# Reading a Binder's Interface on a MerR Family Regulator, One Change at a Time

Target, a MerR family DNA-binding transcriptional regulator from Pontibacillus (possibly one domain of it): MEYYKIGEVAALFGVNPQTVRHWINGGKLECIRTPRGHRRFEKDYIDAILNGTNEAVKGTRYAILYLRTPTSTTEKEYEELERQLTTLSSWASKNGYSVQHVMKDKSSTLDGDRKGLKELEDVLNNVKEAFVIIENINIVTYFGYDYFEKWVELTGNHVVLMDSTRAPSCEVLHDLTEWLEMKT

Starting binder, a 65-residue minibinder: MSREEFERAMSAARELLEAAEIAARRREDGEGYDDEYFEGFSEEELEQLMDDINFFAWLLRRLMQ

Structure prediction before any mutation:
Amino acid sequence: MEYYKIGEVAALFGVNPQTVRHWINGGKLECIRTPRGHRRFEKDYIDAILNGTNEAVKGTRYAILYLRTPTSTTEKEYEELERQLTTLSSWASKNGYSVQHVMKDKSSTLDGDRKGLKELEDVLNNVKEAFVIIENINIVTYFGYDYFEKWVELTGNHVVLMDSTRAPSCEVLHDLTEWLEMKT
Amino acid sequence: MSREEFERAMSAARELLEAAEIAARRREDGEGYDDEYFEGFSEEELEQLMDDINFFAWLLRRLMQ
């Protein structure tokens, strides 16, 4: 039976030994002790966890939920954001996503300074291959969704629509080029 | 995105925002609608449209960086 030492386990998981101690004390990892009291971890046991963890990391798609209420009423705002959170979290879990962040915005930020999107921008600049999940295209904007998607892709990340069948809320204004042509 | 595309999109966004603001002011004053694009919009939808236009401009600036 081959064993890792606590420092080797910490290195394999990319953490410090104190974190491994917390896992042991919390019952998340098992170990034996040598006669001198040093912790030892069976290699097959740790490798099975790492193989499962590595496959989860490799096969797990990291998600960021973006929520936005189209309504300005305060009492319904909380209910709508909670509904979106519940719906998207459940959907993400069922579809193999691990939710790492949740960003929220209200319907109105007249200066174009949506706090949730600023937080999203900060996260997107620090991660790659994450998935921004939104309920439908109308959550972000009535038009210009392609520009939002392109912006996210430029950061090295992706957009996922839970409901990709939803049409734009305002079809006559879904394309600025079309609107301009009609003015002439 | 090209600079030409950016400039056209930004100009269009500014014109649409101005038209939406005029339409909103006319509704507040009790006047009729100013063109067919806004006839189907509620006041709430028009406010959200103006917010979306500002957000679109924010996106365009990001796409040019």

The structures and the outcomes here are all computed; nothing was measured at the bench, and whether any of these designs really binds is unknown.

The target's site combines strand residue R68, loop residues 107–111 and R114, a second loop at 140–144, and helices carrying Y147, W151, L176, W179 and K183. Greasy and aromatic surface dominates, with positive charge at R68, R114 and K183 and negative charge at E121. The binder meets it with two helices. In helix 1, A12, L16 and A19 lie against L176 and W179, while E15 pairs with K183. In helix 2, D51 and D52 form salt bridges with R68 and R114, F55 and F56 pack on the target's loops and helices, and W58, L59 and L63 cover Y147 and W151.

1. What happens if bulky aromatics go in at three places: M to W at position 1, L to W at position 16 and D to Y at position 51? This candidate scores below the starting design, which remains the current lead. In the lead, L16 packs on the target's L176 and W179, and D51 pairs with R68 and R114. The model gives no reliable placement for the new side chains, so their contacts can't be read. Tyrosine has no negative charge to offer the two arginines, which may be part of the cost.

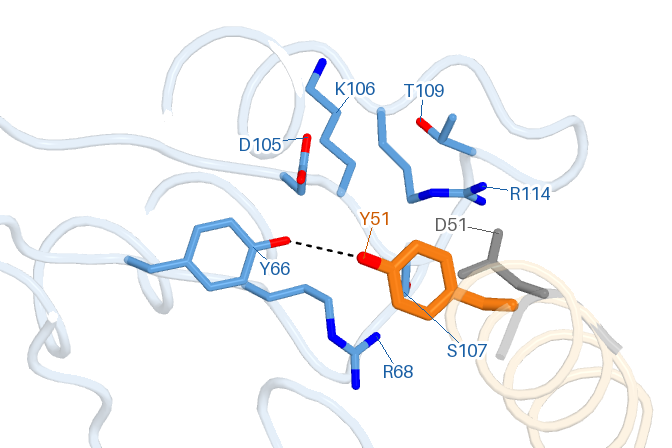
D to Y at binder position 51, near target residues R68, S107, T109 and R114, with the old side chain gray, the new one orange and the target blue. Each close-up shows one of several predicted models, with close polar atoms joined by dashes; the text goes by what most predictions agree on, which may be fewer bonds.

2. Can both helices be repacked at once, with A to I at 12, L to M at 16, N to Y at 54 and F to I at 55? The candidate scores above the starting design and becomes the current lead. I12 reaches L180 instead of L176, and M16 packs on F143 and L176. Y54 now packs on R114, where N54 had no steady contact, and I55 keeps its old neighbors while adding R68. D52 loses its salt bridge with R114. The added nonpolar and aromatic contact probably helps, though the four changes can't be separated.

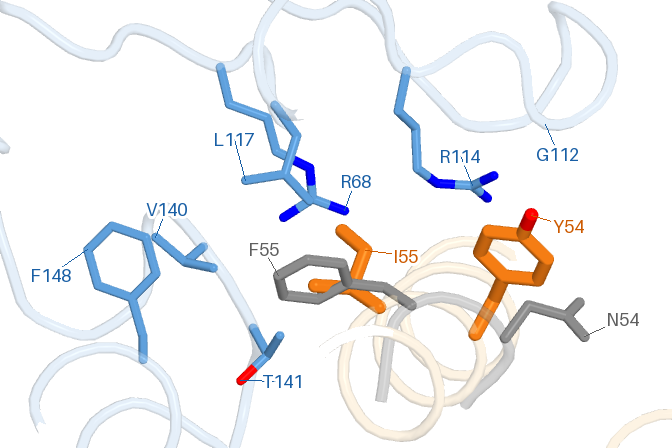
F to I at binder position 55 and N to Y at 54, beside target residues R68, R114, L117, V140 and T141.

3. Does the binder need its acids, or can E become T at 15 and D become M at 51? The candidate scores below the current lead, which stays. T15 still packs on L180, as E15 did. M51 packs on T109 and L110 but gives up the salt bridges with R68 and R114. Losing a negative charge opposite two positive ones is the likelier cause, though the changes came as a pair.

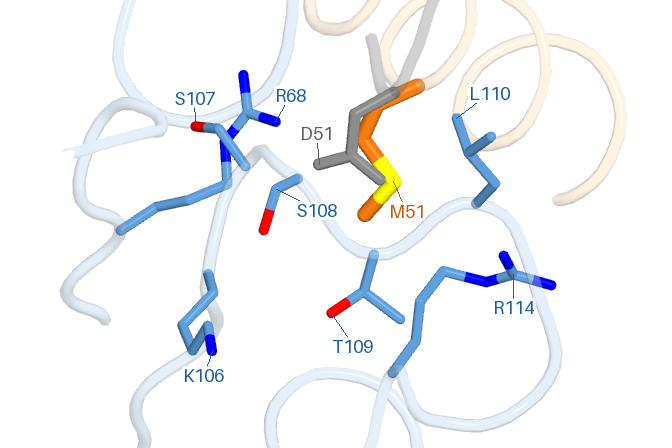
D to M at binder position 51, among target residues R68, S107, T109, L110 and R114.

4. How does the middle of helix 2 take two amides, L to N at 49 and D to N at 52? This one scores far below the current lead, so the lead holds. L49 packed on F143; N49 has no steady contact. N52 keeps a hydrogen bond to R68 but not the salt bridge, and the whole binder shifts in the model. A polar side chain facing F143 is a plausible culprit, but position 52 changed too.

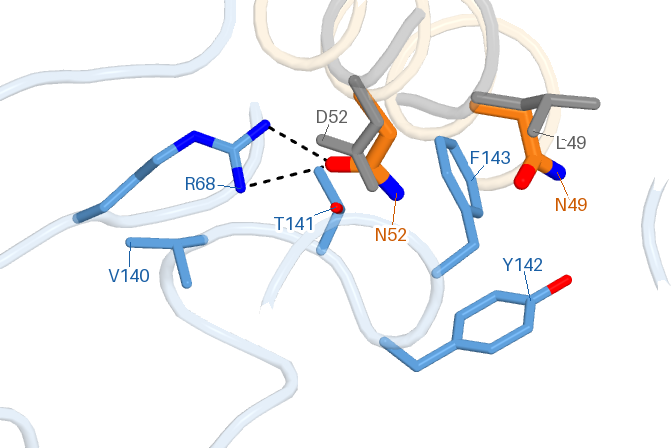
L to N at binder position 49 and D to N at 52, with target residues R68, T141, Y142 and F143.

5. Will other nonpolar side chains serve as well, with I to L at 55 and F to M at 56? The candidate scores below the current lead and is set aside. I55 touched R68, R114, L117, V140 and T141; L55 keeps only the last two. M56 holds Y147 but drops F143. Both replacements stay greasy, so the loss may come from shape rather than polarity.

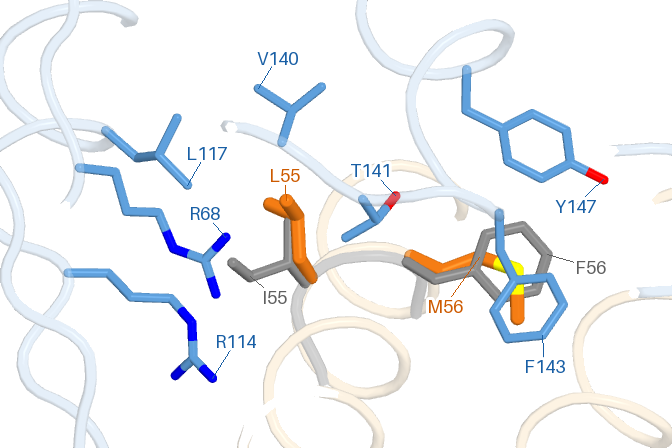
I to L at binder position 55 and F to M at 56, near target residues R68, L117, V140, F143 and Y147.

6. What if D to N at 52 returns in different company, with L to Y at 49 and M to I at 50? The candidate scores above the current lead and replaces it. Y49 packs on Y142 as well as F143, and I50 gains T109. N52 loses the salt bridge with R68, yet its backbone and side chain both hydrogen-bond to T141, and its side chain keeps the bond to the backbone of Y142. The wider aromatic contact at 49 may offset the lost charge.

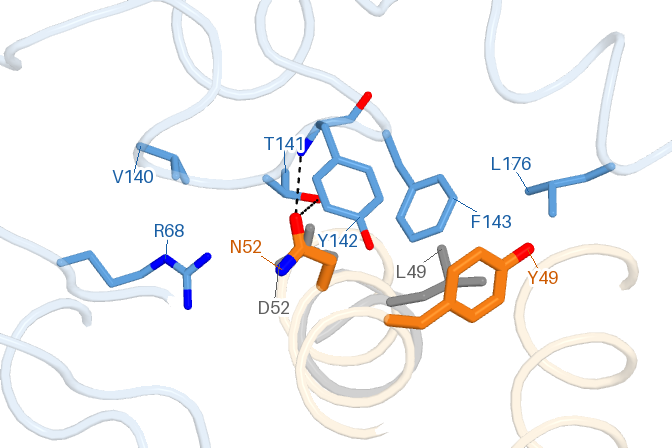
L to Y at binder position 49 and D to N at 52, beside target residues R68, T141, Y142 and F143.

7. Is the hydroxyl at 49 needed, and can the end of helix 2 carry a charge? Y to F at 49 and L to R at 63 put both to the test. The candidate scores far below the current lead, which is kept. L63 had packed on Y147, K150 and W151, but the new placement is too uncertain to interpret. Arginine brings positive charge close to K150, a likely problem; the effect of F49 can't be isolated.

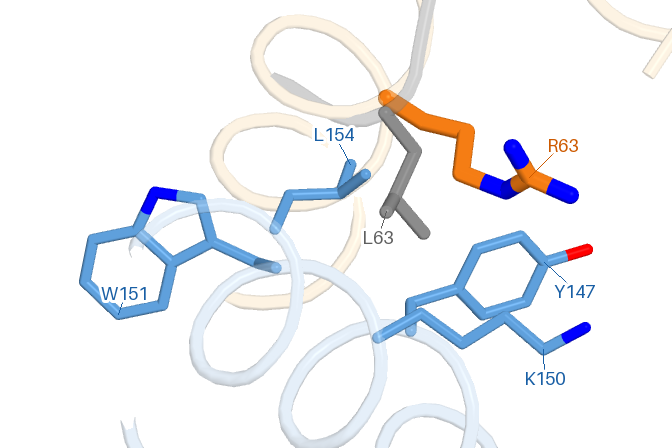
L to R at binder position 63, near target residues Y147, K150, W151 and L154.

8. What do two leucines do, F to L at 6 and I to L at 53? The candidate scores above the current lead and takes its place. L6 packs on Y147, which F6 did not steadily touch, while L53 stays on F143 just as I53 did. Elsewhere M1 gains D146 and D51 gains a hydrogen bond to S107, while E44 lets go of T71. The new nonpolar contact at 6 may contribute, but the pair is untested singly.

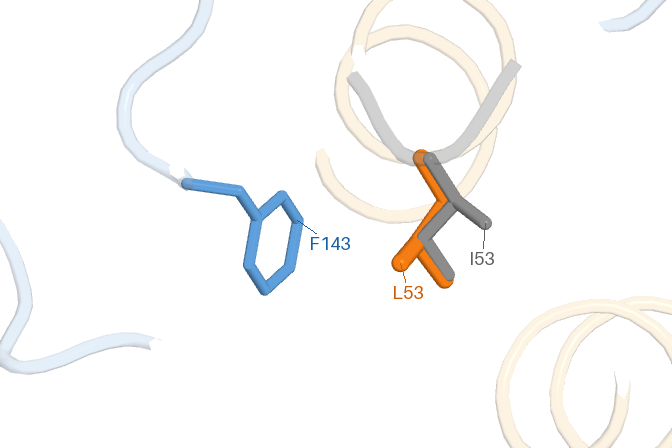
I to L at binder position 53, facing target residue F143.

9. How sensitive is the outer face of helix 1 to E to D at 15 and E to R at 21? The pair is predicted to be tolerated: the candidate scores level with the current lead, which stays. D15 loses the contact with L180, and position 21 has no steady contact after the change and had little before. These residues probably sit where little depends on them.

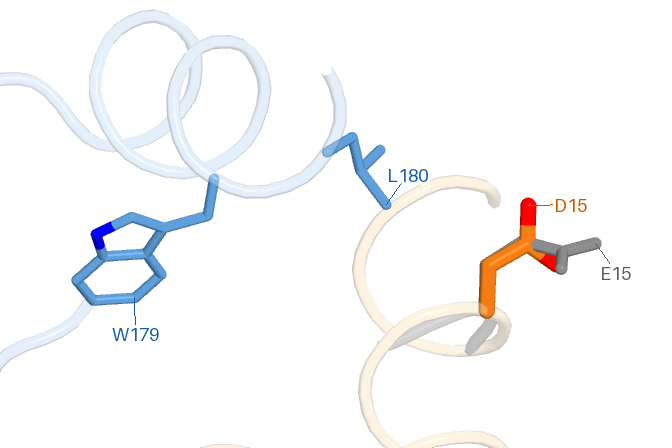
E to D at binder position 15, near target residues W179 and L180.

10. Does the region around W179 accept E to D at 15, A to R at 19 and Y to F at 37? Again the score is about even, and the current lead is retained. D15 forms a salt bridge with K183 and packs on W179. A19 and Y37 both packed on W179, but R19 hardly meets it and F37 has no steady contact. I12 picks up W179, which may compensate.

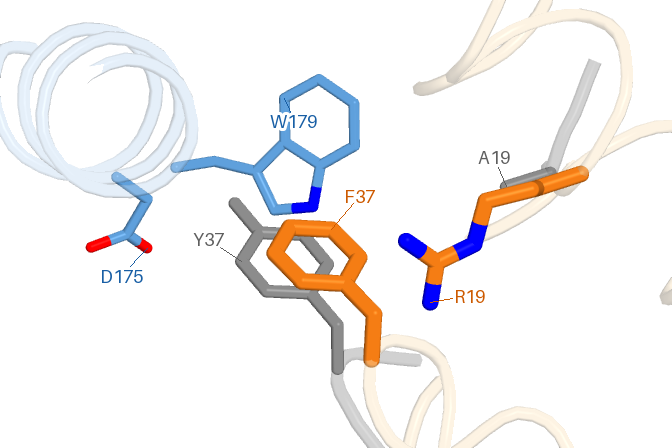
Y to F at binder position 37 and A to R at 19, beside target residues D175 and W179.

11. Could larger or charged side chains cover more of the helix around Y147, using D to Y at 35, L to R at 59, L to W at 60 and L to W at 63? The candidate scores far below the current lead, which stands. The lead pairs D35 with K183 and rests its three leucines on Y147, with F148, K150 and W151 nearby. No trustworthy placement emerges for the replacements. Bulk and charge may not fit this nonpolar patch, but four changes share the result.

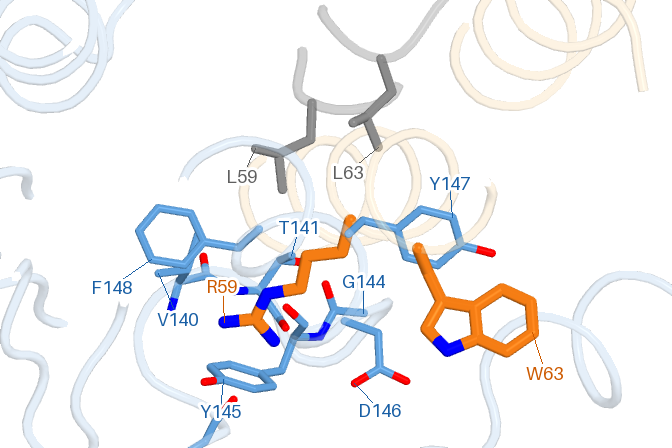
L to R at binder position 59 and L to W at 63, laid onto the earlier design's pose, near target residues Y147 and F148.

12. What follows from I to V at 12, E to N at 47, I to T at 50 and I to Y at 55? The combination is predicted to be damaging, far below the current lead, which is unchanged. V12 keeps L176 and adds W179 and L180. N47 and T50 both lose T109. Y55 gains a hydrogen bond to Y66 but loses R114. Contacts are both won and lost, so they don't fully explain so large a drop.

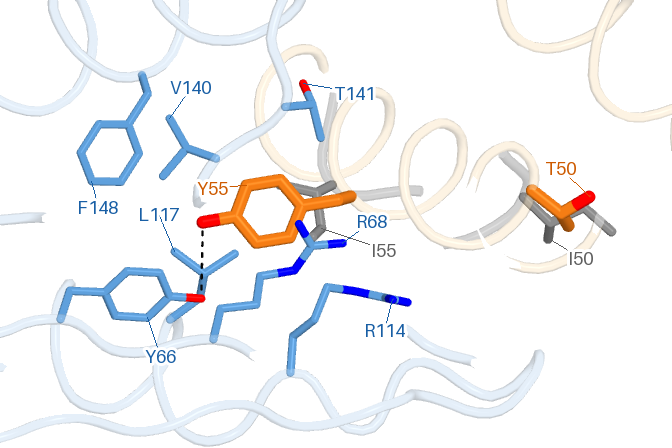
I to Y at binder position 55 and I to T at 50, with target residues Y66, R68, R114, L117 and V140.

13. Can helix 2 take a charge at 49 and shed a hydroxyl at 54, with I to V at 12, Y to R at 49 and Y to F at 54? This candidate scores far below the current lead, which survives. V12 keeps L176 and adds L180. R49 has only marginal contact with Y142 and F143, and F54 keeps R114 but loses T109, L110 and D111. Swapping an aromatic for a charge beside F143 probably hurts.

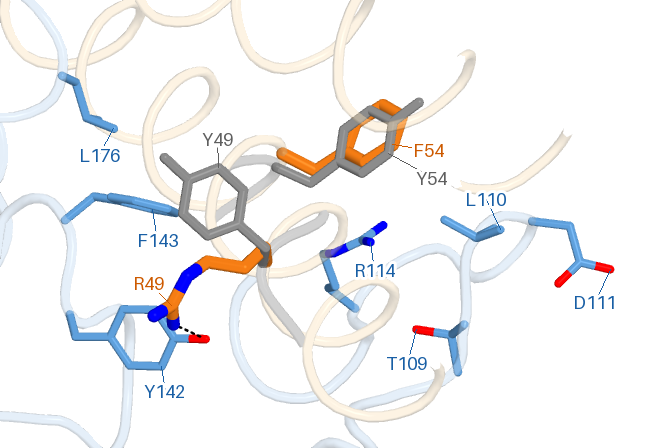
Y to F at binder position 54 and Y to R at 49, near target residues T109, D111, R114, Y142 and F143.

14. What do M to E at 16, N to Y at 52 and Y to W at 54 do together? They are predicted to be damaging: the score falls far below the current lead, which remains. E16 loses L176 and W179, a poor place for a charge. Y52 gives up its hydrogen bonds to T141 and packs on V140 and L173 instead, while W54 keeps only R114.

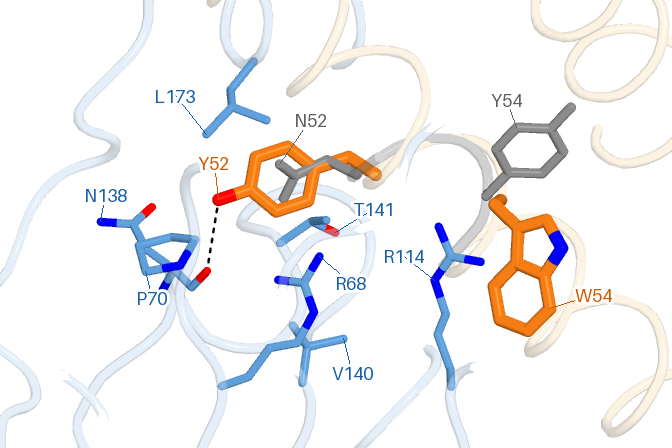
N to Y at binder position 52 and Y to W at 54, among target residues R114, N138, V140, T141 and L173.

15. Can smaller aliphatics stand in for aromatics, F to I at 56 and W to L at 58? The candidate scores far below the current lead, so nothing is carried forward. I56 keeps Y147 and gains L176 but loses F143 and V172. L58 keeps E121 and W151 but loses L117. The binder also settles into a different pose, perhaps because the smaller side chains fill less space.

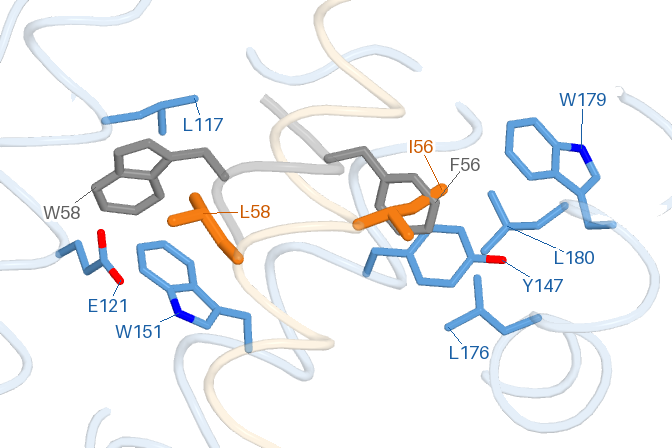
F to I at binder position 56 and W to L at 58, beside target residues L117, E121, Y147, W151 and L176.

16. Do close relatives suffice, with D to E at 51, I to L at 55 and R to I at 62? The candidate scores far below the current lead. E51 keeps a salt bridge with R114 but loses the one with R68 and its hydrogen bonds to S107 and the backbone of S108. L55 drops R114 and T141, and I62 can't form the salt bridge with E121. The longer acid may sit less well here, though the three changes are not separable.

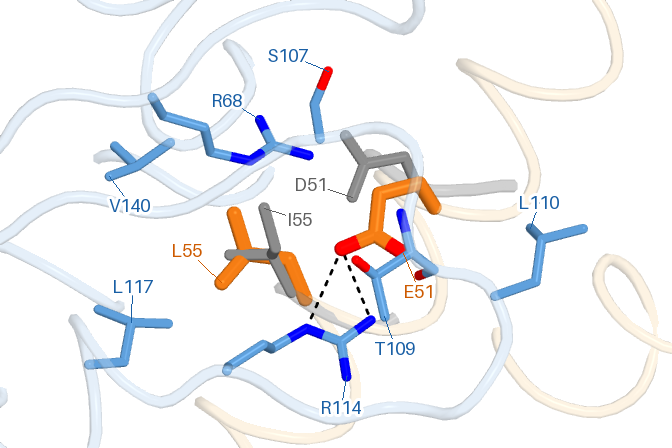
D to E at binder position 51 and I to L at 55, near target residues R68, S107, R114, L117 and V140.

The best design is therefore the one that gained L6 and L53, built on the two earlier sets of accepted changes. It scores far above the starting design, and its modelled interface is confident.

Final design: MSREELERAMSIAREMLEAAEIAARRREDGEGYDDEYFEGFSEEELEQYIDNLYIFAWLLRRLMQ

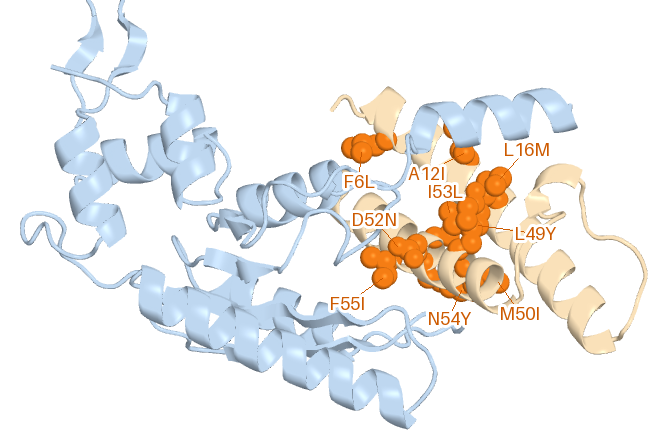
The whole final complex, with the target pale blue, the binder pale orange, and side chains that differ from the start shown as orange spheres.

What does this target want from a binder? The predictions favor helix 2 as the main contact surface. Position 51 calls for a short acid facing R68 and R114: Y, M and E all appear in lower-scoring candidates. Position 52 accepts N alongside Y49 and I50, but not alongside N49. Tyrosine is the favored choice at 49 and 54, and isoleucine at 55, where L and Y both accompany losses. F56 and W58 are best kept as large aromatics, L59, L60 and L63 as leucines against Y147 and its neighbors, and R62 as a partner for E121.

On helix 1, the predictions favor nonpolar side chains at 12 and 16, against L176 and W179. Positions 15, 19, 21 and 37 look more forgiving, although T at 15 appeared in a lower-scoring pair. The main things to avoid are charges against the greasy patches, lost acid at 51, and the assumption that similar side chains are interchangeable. Most changes were tried in groups, so these preferences are leads to test one at a time.